# Nanobody variants against a Helicobacter pylori OLD family endonuclease

The target was an ATP-dependent OLD family endonuclease from Helicobacter pylori, possibly a single domain of it.

Target sequence: MGQHVFHNPQKHRIIFVEGITDYCYLSAFKLYFNKHNPQFKDNPIPFTFLPISGLKKDSKHMKETIQKLCELDNHPIVLTDDDRKCDSDQNATSERFKKANKYLGNPITILQLSDCDKHFKQIEDCFSANDRNKYAKNKRMELAMAFKTRLLYGGKDAVEKQTKRNFLKLFKWIAWATNLIKN

Starting nanobody, numbered sequentially along the chain: QVQLVESGGGLVQAGGSLRLSCAASGRTLIILAMGWFRQAPGKEREIVGAIDDFDGDTYYADSVRGRVTISRDYAQNTVYLQMNSLKPEDTAVYYCAARVFFGSYSIFLESAYDYWGQGTQVTVSS

Computed backbone of the complex, before any changes:
């Protein structure tokens, strides 16, 4: 996608995510819900996920990543995990990213998973225990990359009720938190 | 922003039935729950019942339990309140409400709901 030809459609916001595994799980659930959840039949989920690198580096690289995001979108939205070891952990990657954004005058909106639900520290926490073991064990990349096919061909019962509830909560929270004002 | 429009109100005899509808439009993805409230003349607005948009669990006030049913048609973005065995004390303006706030407020509290319809009058005659 070219930096200057990237369009952010009025109906669809771009939600940038830290890595390929997050992208794999979230994009698969977007398709799954649009296919199986009747509330989206005529009103599909109005945002798209794109992976971006550089969020887990030093402060200089974080600032460069923020600046590059602003070249791609007028007001970028980034979904991050919460890697704090405790509530006061200011050295966590997620906290340093917030500081880099603040230093630059808050050009992007940072959505942190734990603000949606305190139990969501990383995307894999949105799975039930059984589904996490089946689809996200040890954060293996090959499981994330295979997930879309397993989810979409597994039908309505491919994941447990708790997993569906957790990911639906996350999508509704993203929609609420982004305040899609002019769409 | 979510818009809500109630319909189906009217005059009905005691013992009768009535179904209210509430059509939602706008940014309906952000809806977490739908509620039905009512306000009789001279009284405070009170909950009738609610349905959550995650599991479809329904909740009802004790004063109407067993006589009302809330259902949701997600394809048409509509919530229904089926009222049976109506009594004169059910006479009120009925309001549809939508919760979009990710706070800790109970689904039963009026303050948990951010968008409201205009209301529809239900009158139950003796």
């Amino acid at each position: 996608m070219g930096q200057h030809v990237f369009h952010n459609p009025q109906k669809h916001r771009i939600i940038f995510v830290e890595g390929i595994t997050d992208y794999c799980y979230l994009s698969a659930f977007k398709l799954y819900f649009n296919k199986h959840n009747p509330q989206f039949k005529d009103n599909p989920i109005p945002f798209t996920f794109l992976p971006i690198s550089g969020l887990k580096k030093d402060s200089k690289h974080m600032k460069e990543t923020i600046q590059k995001l602003c070249e791609l979108d007028n007001h970028p939205i980034v979904l991050t995990d919460d890697d704090r070891k405790c509530d006061s952990d200011q050295n966590a990657t997620s906290e340093r990213f917030k500081k880099a954004n603040k230093y630059l005058g808050n050009p992007i909106t940072i959505l942190q998973l734990s603000d949606c639900d305190k139990h969501f520290k990383q995307i894999e926490d949105c799975f039930s225990a059984n589904d996490r073991n089946k689809y996200a064990k040890n954060k293996r990349m090959e499981l994330a990359m295979a997930f879309k096919t397993r989810l979409l061909y597994g039908g309505k019962d491919a994941v447990e009720k708790q997993t569906k509830r957790n990911f639906l909560k996350l999508f509704k929270w993203i929609a609420w938190a982004t305040n899609l004002i002019k769409n | 922003q979510v818009q809500l429009v109630e319909s189906g109100g009217g005059l009905v005899q005691a013992g009768g039935s009535l179904r209210l509808s509430c059509a939602a439009s706008g940014r309906t993805l952000i809806i977490l729950a739908m509620g039905w409230f009512r306000q009789a003349p001279g009284k405070e607005r009170e909950i009738v019942g609610a349905i959550d948009d995650f599991d479809g669990d329904t909740y009802y006030a004790d004063s109407v339990r067993g006589r009302v049913t809330i259902s949701r048609d997600y394809a048409q973005n509509t919530v229904y309140l089926q009222m049976n065995s109506l009594k004169p004390e059910d006479t009120a303006v009925y309001y549809c409400a939508a919760r979009v706030f990710f706070g800790s407020y109970s689904i039963f509290l009026e303050s948990a709901y951010d968008y409201w319809g205009q209301g529809t009058q239900v009158t139950v005659s003796s």

The site centred on a helical stretch of the target from Lys161 to Asn179, rich in basic and aromatic residues, with a neighbouring patch around Phe40 and Pro46. All structures and binding effects here were inferred by computation, not observed. Each variant was built on the running best and compared with it.

## 1. F101Y

F101Y was predicted to leave binding about unchanged and was not kept. In CDR3, Phe101 had only grazed the target's Trp176, and tyrosine made no consistent contact, suggesting that little was at stake.

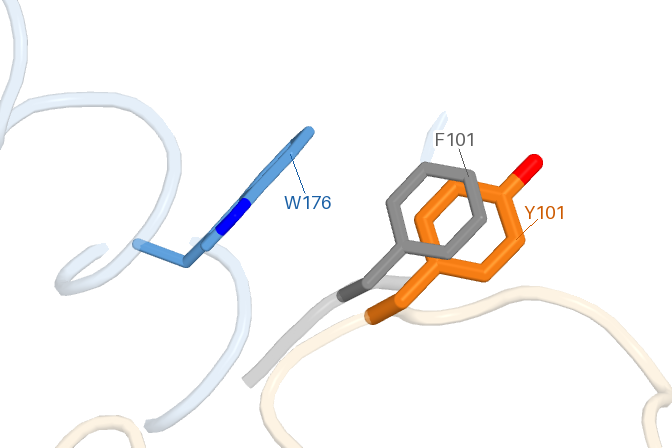
F101Y beside target Trp176, with the old side chain gray, the new one orange and target residues blue, as in all close-ups. Throughout, dashed lines are the polar contacts of just the one model drawn; only those that persist from model to model count as bonds in the text.

## 2. F54W

F54W was predicted to diminish binding sharply. In CDR2, Phe54 had lain against the target's Arg165, Leu168, Lys169 and Lys172, whose aliphatic portions suit a phenyl ring. The variant could not be docked reliably, perhaps because the larger indole fitted this surface poorly.

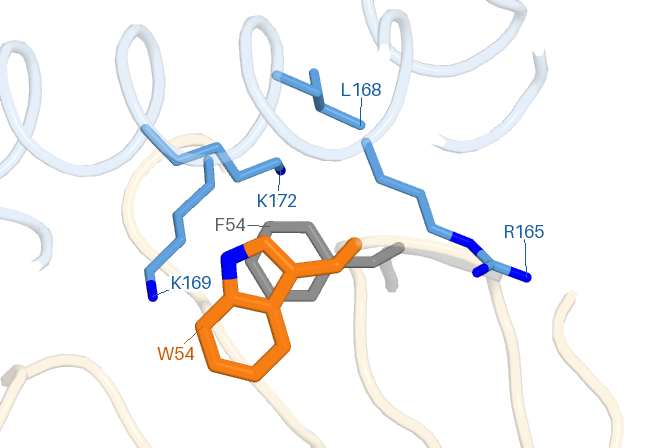
F54W with target Arg165, Leu168, Lys169 and Lys172.

## 3. R27K+T28Q+L32D+D55E

R27K+T28Q+L32D+D55E was expected to be a weaker binder. Positions 27 and 28 in CDR1 stayed marginal, while Asp32 gave up most of leucine's packing on target Lys172. In CDR2, Glu55 paired with target Lys161 and Lys164 instead of Arg165. The nanobody shifted, and its Asp52 also lost its salt bridge to Arg165. No single mutation could be blamed.

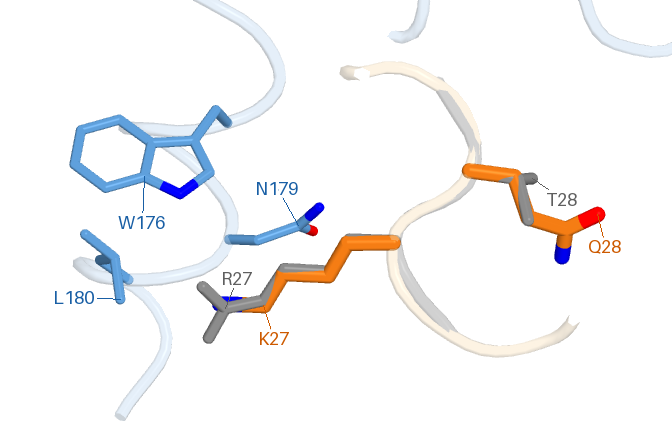
R27K and T28Q near target Trp176, Asn179 and Leu180, with the old binder overlaid on the new pose.

## 4. D52G

The predicted effect of D52G was strongly negative. Glycine removed the CDR2 carboxylate that had paired with target Arg165, and no dependable pose emerged. The salt bridge was probably an anchor, although glycine may also have loosened the loop.

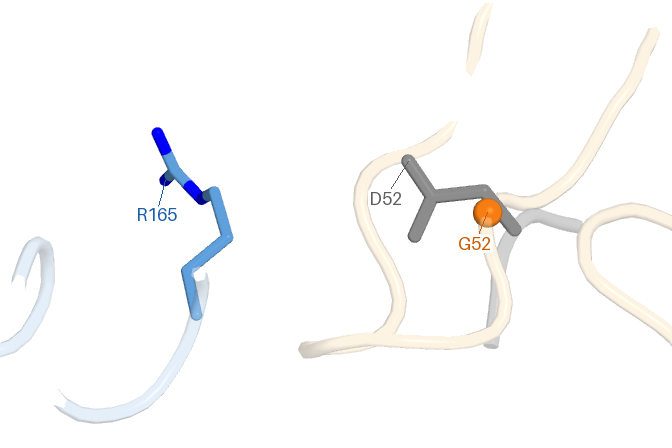
D52G with target Arg165.

## 5. I31K+D55E+V100P+F102W

I31K+D55E+V100P+F102W was predicted to destabilize the complex. In CDR3, Phe102 had contacted target Lys169, Lys172, Trp173 and Trp176; tryptophan retained only Trp176, and Pro100 lost valine's faint contact with it. Binder Lys31 kept the backbone hydrogen bond to Lys172 and reached target Gln39, while Glu55 traded Arg165 for Lys164. The pose moved, costing binder Leu29 its hydrogen bond and obscuring each mutation's share.

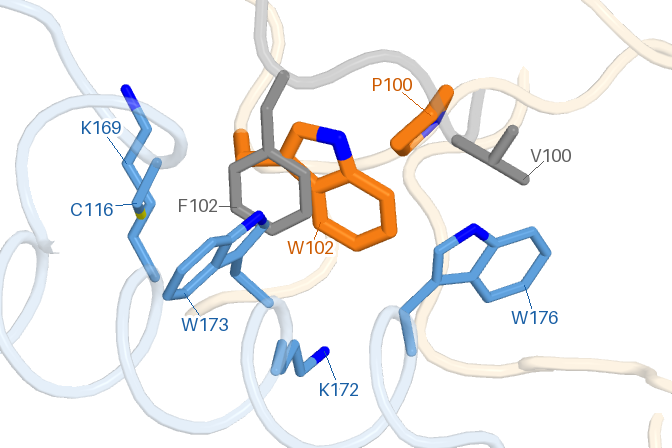
F102W and V100P near target Lys169, Lys172, Trp173 and Trp176, with the old binder overlaid on the new pose.

## 6. R27W+T28A+I31L+F102L

R27W+T28A+I31L+F102L was expected to be a much weaker binder, and its placement was uncertain. The original residues at 27 and 28 had been peripheral, and Ile31 had bonded through its backbone. Losing the broadly packed Phe102 ring was therefore a plausible, though untested, cause.

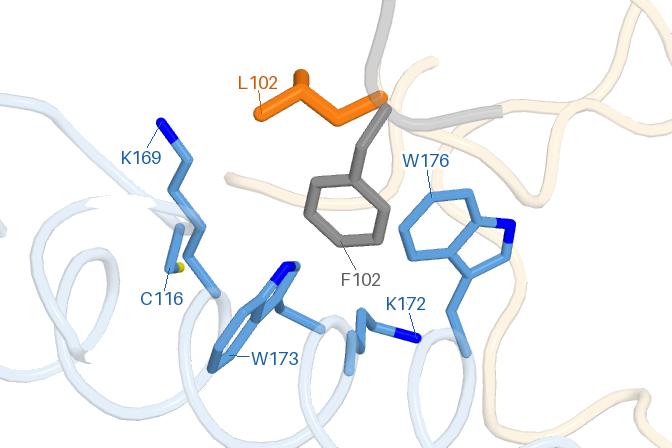
F102L near target Lys169, Lys172, Trp173 and Trp176, overlaid on the earlier pose.

## 7. L29M+D52Y

L29M+D52Y was predicted to destabilize the complex severely, and no credible pose was found. In CDR1, Leu29 had rested on target Phe40, Pro46 and Ala175. Methionine is also hydrophobic, but tyrosine at 52 could not form a salt bridge with target Arg165, which alone might have explained the result.

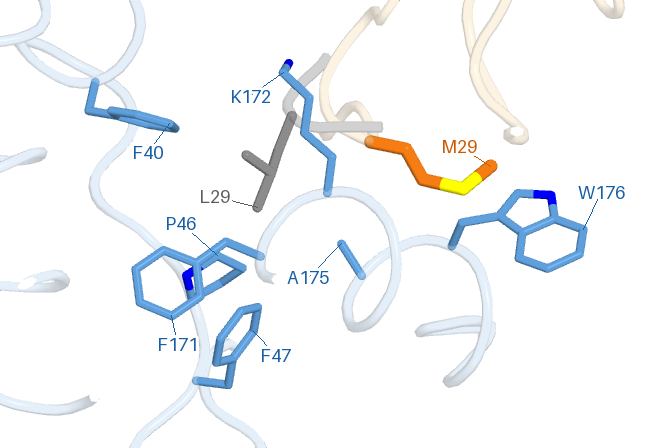
L29M near target Phe40, Pro46 and Ala175, overlaid on the earlier pose.

## 8. L29P+I30G

For L29P+I30G, the predicted effect was heavily negative, with no reliable docking. Glycine removed the binder side chain that had covered target Ala175 and Trp176, while proline shortened its neighbour and constrained the backbone. Both the packing and the shape of CDR1 may have suffered.

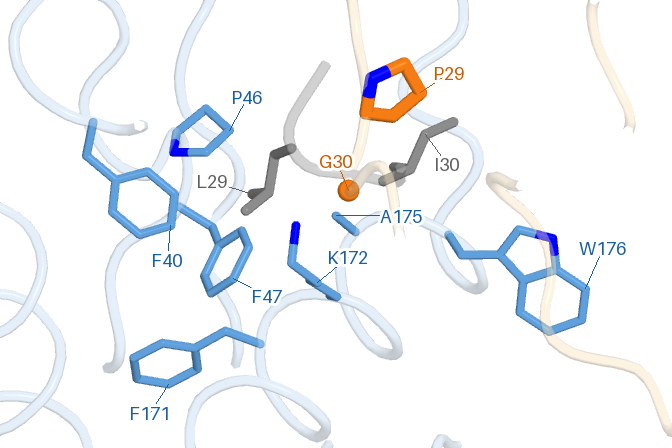
L29P and I30G near target Phe40, Ala175 and Trp176, overlaid on the earlier pose.

## 9. F54Y+F102E

F54Y+F102E was predicted to diminish binding greatly. It altered both phenyl rings flanking target Lys172, adding a hydroxyl to one and replacing the other with an acid, and the pose became uncertain. Glutamate might suit the nearby lysines, but probably could not replace a ring against target Trp173 and Trp176.

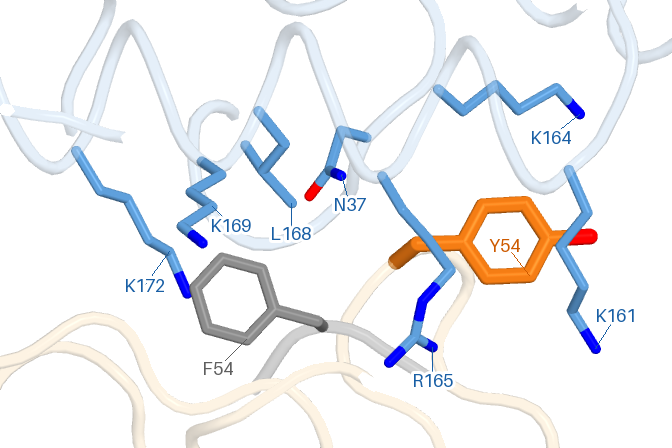
F54Y with target Arg165, Leu168, Lys169 and Lys172.

## 10. R27Y

R27Y was predicted to boost binding and became the running best. Arginine had only brushed target Asn179 and Lys182, whereas tyrosine settled against Pro46, Ala175 and Asn179. Binder Leu29 relinquished Pro46, and Asp53 gained packing on target Lys172. A neutral ring seemed better suited to this partly nonpolar edge than a positive charge near a lysine.

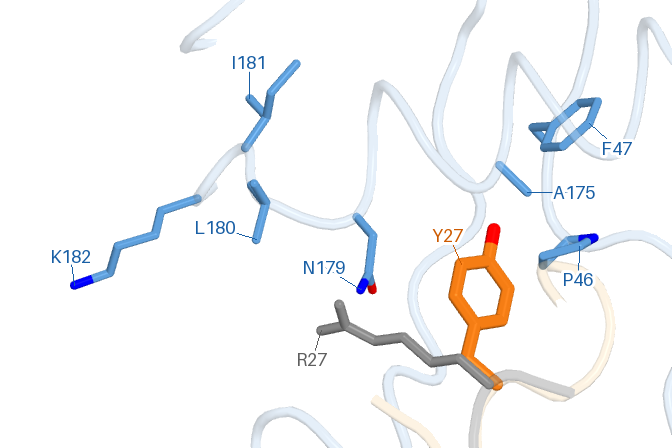
R27Y with target Pro46, Ala175, Asn179 and Lys182.

## 11. I30L

The predicted effect of I30L was positive, and it was carried forward. Leucine kept isoleucine's contacts with target Ala175 and Trp176 and added Asn179, while binder Leu29 gained packing on Lys172. Moving the branch point outward apparently fitted the helix better without sacrificing hydrophobicity.

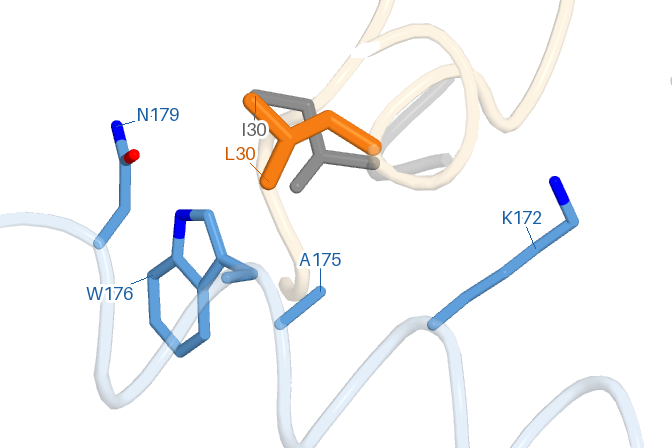
I30L with target Lys172, Ala175, Trp176 and Asn179.

## 12. T28L+A33I+F101N+I107Y

T28L+A33I+F101N+I107Y was expected to be a stronger binder, and all four mutations were kept. Position 28 remained peripheral, 33 and 107 stayed off the target, and Asn101 lost most of the packing that Phe101 had by then made on target Trp176. Elsewhere, binder Leu29 gained target Phe171, and framework Asn77 met target Gln39. Any benefit may thus have been indirect, and no one mutation could be credited.

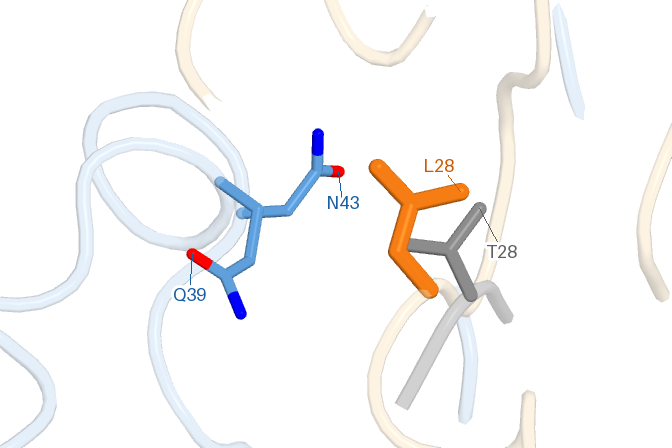
T28L near target Gln39 and Asn43.

## 13. L29A+V100W

L29A+V100W was predicted to destabilize the complex badly. Binder Leu29 had by now nestled among target Phe40, Ile45, Phe47, Phe171, Lys172 and Ala175; alanine held none of these contacts. Trp100 gained packing on target Trp176, but the pose shifted and binder Tyr27 and Leu30 both left Ala175. Emptying the hydrophobic pocket was the likelier cause.

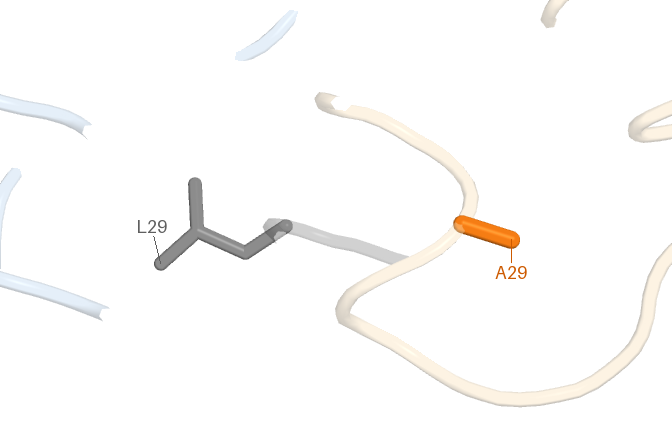
L29A with the old binder overlaid on the new pose and no target residue close enough to draw.

## 14. Y105V+F108Y

Y105V+F108Y was predicted to stabilize the complex and became the running best. Neither CDR3 position touched the target consistently before or after, so the contacts did not explain the gain.

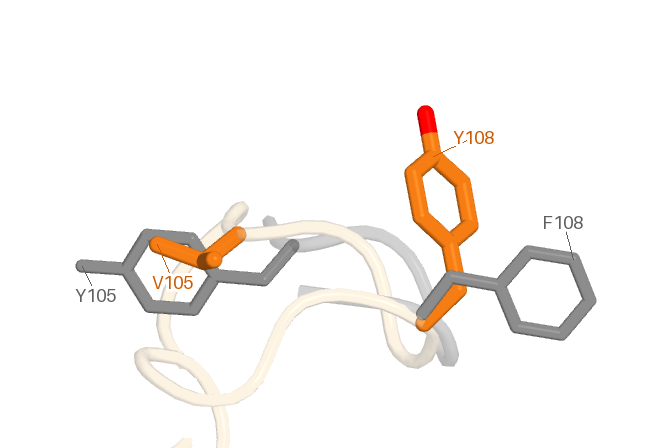
Y105V and F108Y, with no target residue close enough to draw.

## 15. L29I+D52Y+D55E+F102M

L29I+D52Y+D55E+F102M was expected to be a far weaker binder. Ile29 stayed in the pocket but lost target Phe47 and Ala175, Tyr52 forfeited the salt bridge to Arg165, and Met102 lost Lys169. Binder Glu55 paired with both Lys161 and Arg165, and framework Tyr74 gained a backbone hydrogen bond to target Gln39, but these gains apparently could not offset the losses.

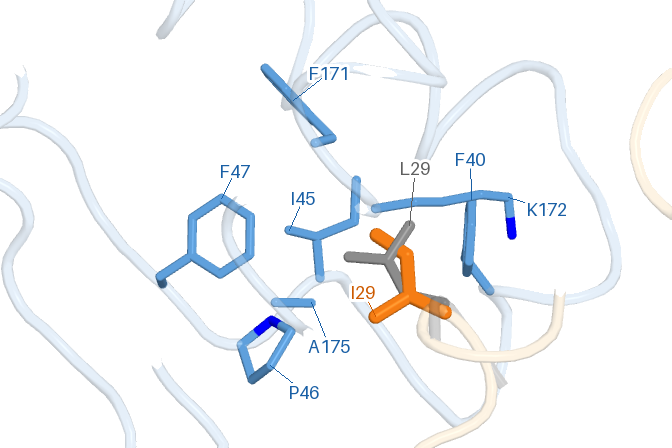
L29I with target Phe40, Ile45, Phe47, Phe171 and Ala175.

## 16. F102Y

F102Y was predicted to diminish binding. Tyrosine kept the packing on target Lys172, Trp173 and Trp176, lost that on Lys169, and hydrogen-bonded to the backbone of Lys169 and Trp173. The new bonds may not have repaid the cost of taking a hydroxyl out of water.

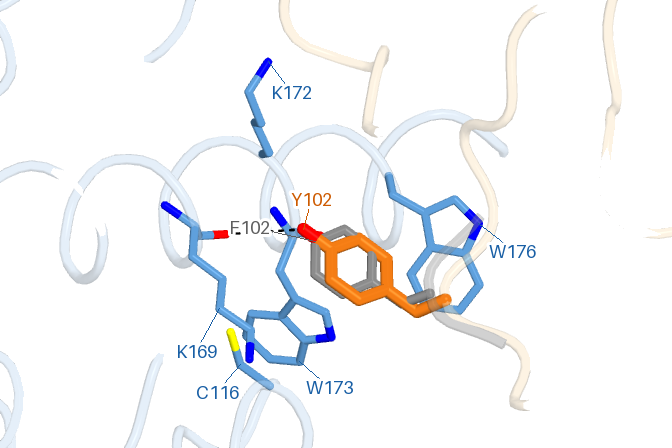
F102Y with target Lys169, Lys172, Trp173 and Trp176.

## 17. G26S+I31K+D55Y+F102S

G26S+I31K+D55Y+F102S had a strongly negative predicted effect and yielded no trustworthy pose. Binder Gly26 and Ile31 had made backbone hydrogen bonds to target Gln10 and Lys172, respectively, which the new residues could in principle retain. Losing the Asp55 charge beside target Arg165 and the Phe102 ring seemed more likely to matter.

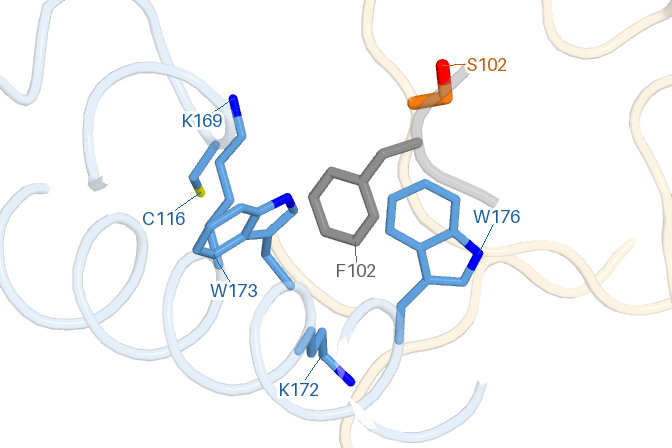
F102S near target Lys169, Lys172, Trp173 and Trp176, overlaid on the earlier pose.

## 18. D53E+F54W

D53E+F54W was predicted to diminish binding substantially. In CDR2, Asp53 had packed against target Lys172 and formed a salt bridge with it, whereas the longer glutamate only skimmed Lys172 and Gln39. Trp54 kept target Leu168, Lys169 and Lys172 but lost Arg165. Since F54W had fared badly alone, the cost of D53E remained unclear.

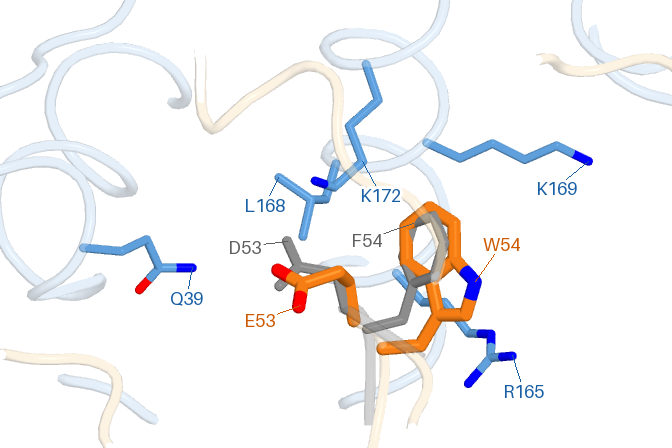
F54W and D53E with target Gln39, Arg165, Leu168, Lys169 and Lys172.

## The final design and what the target wants

The overall best was variant 14, carrying R27Y+T28L+I30L+A33I+F101N+Y105V+I107Y+F108Y. It was expected to be a much stronger binder than the start, and its interface was modelled with confidence.

Final sequence: QVQLVESGGGLVQAGGSLRLSCAASGYLLLILIMGWFRQAPGKEREIVGAIDDFDGDTYYADSVRGRVTISRDYAQNTVYLQMNSLKPEDTAVYYCAARVNFGSVSYYLESAYDYWGQGTQVTVSS

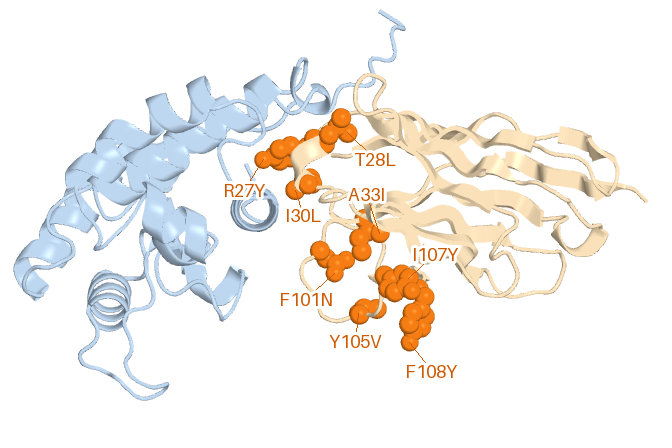
The final complex, with the target pale blue, the binder pale orange and side chains that differ from the start as orange spheres.

The predictions favored a hydrophobic CDR1: Tyr27 over target Pro46 and Ala175, Leu30 along Ala175, Trp176 and Asn179, and Leu29 in the pocket formed by Phe40, Ile45, Phe47 and Phe171. Every replacement of Leu29 fared badly, though always in combination.

Target Lys172 was the hub, receiving backbone hydrogen bonds from binder residues 29 and 31, packing from Leu32, and contacts from the phenyl rings at 54 and 102. Short acids in CDR2 complemented the basic helix, with Asp52 and Asp55 on target Arg165 and Asp53 on Lys172.

The clearest things to avoid, according to the predictions, were removing Asp52, enlarging Phe54 to tryptophan and adding a hydroxyl to Phe102. Lengthening the acids to glutamate appeared only in combinations predicted to bind more weakly. Further change was best tolerated at peripheral or noncontacting binder positions such as 28, 33, 101, 105, 107 and 108.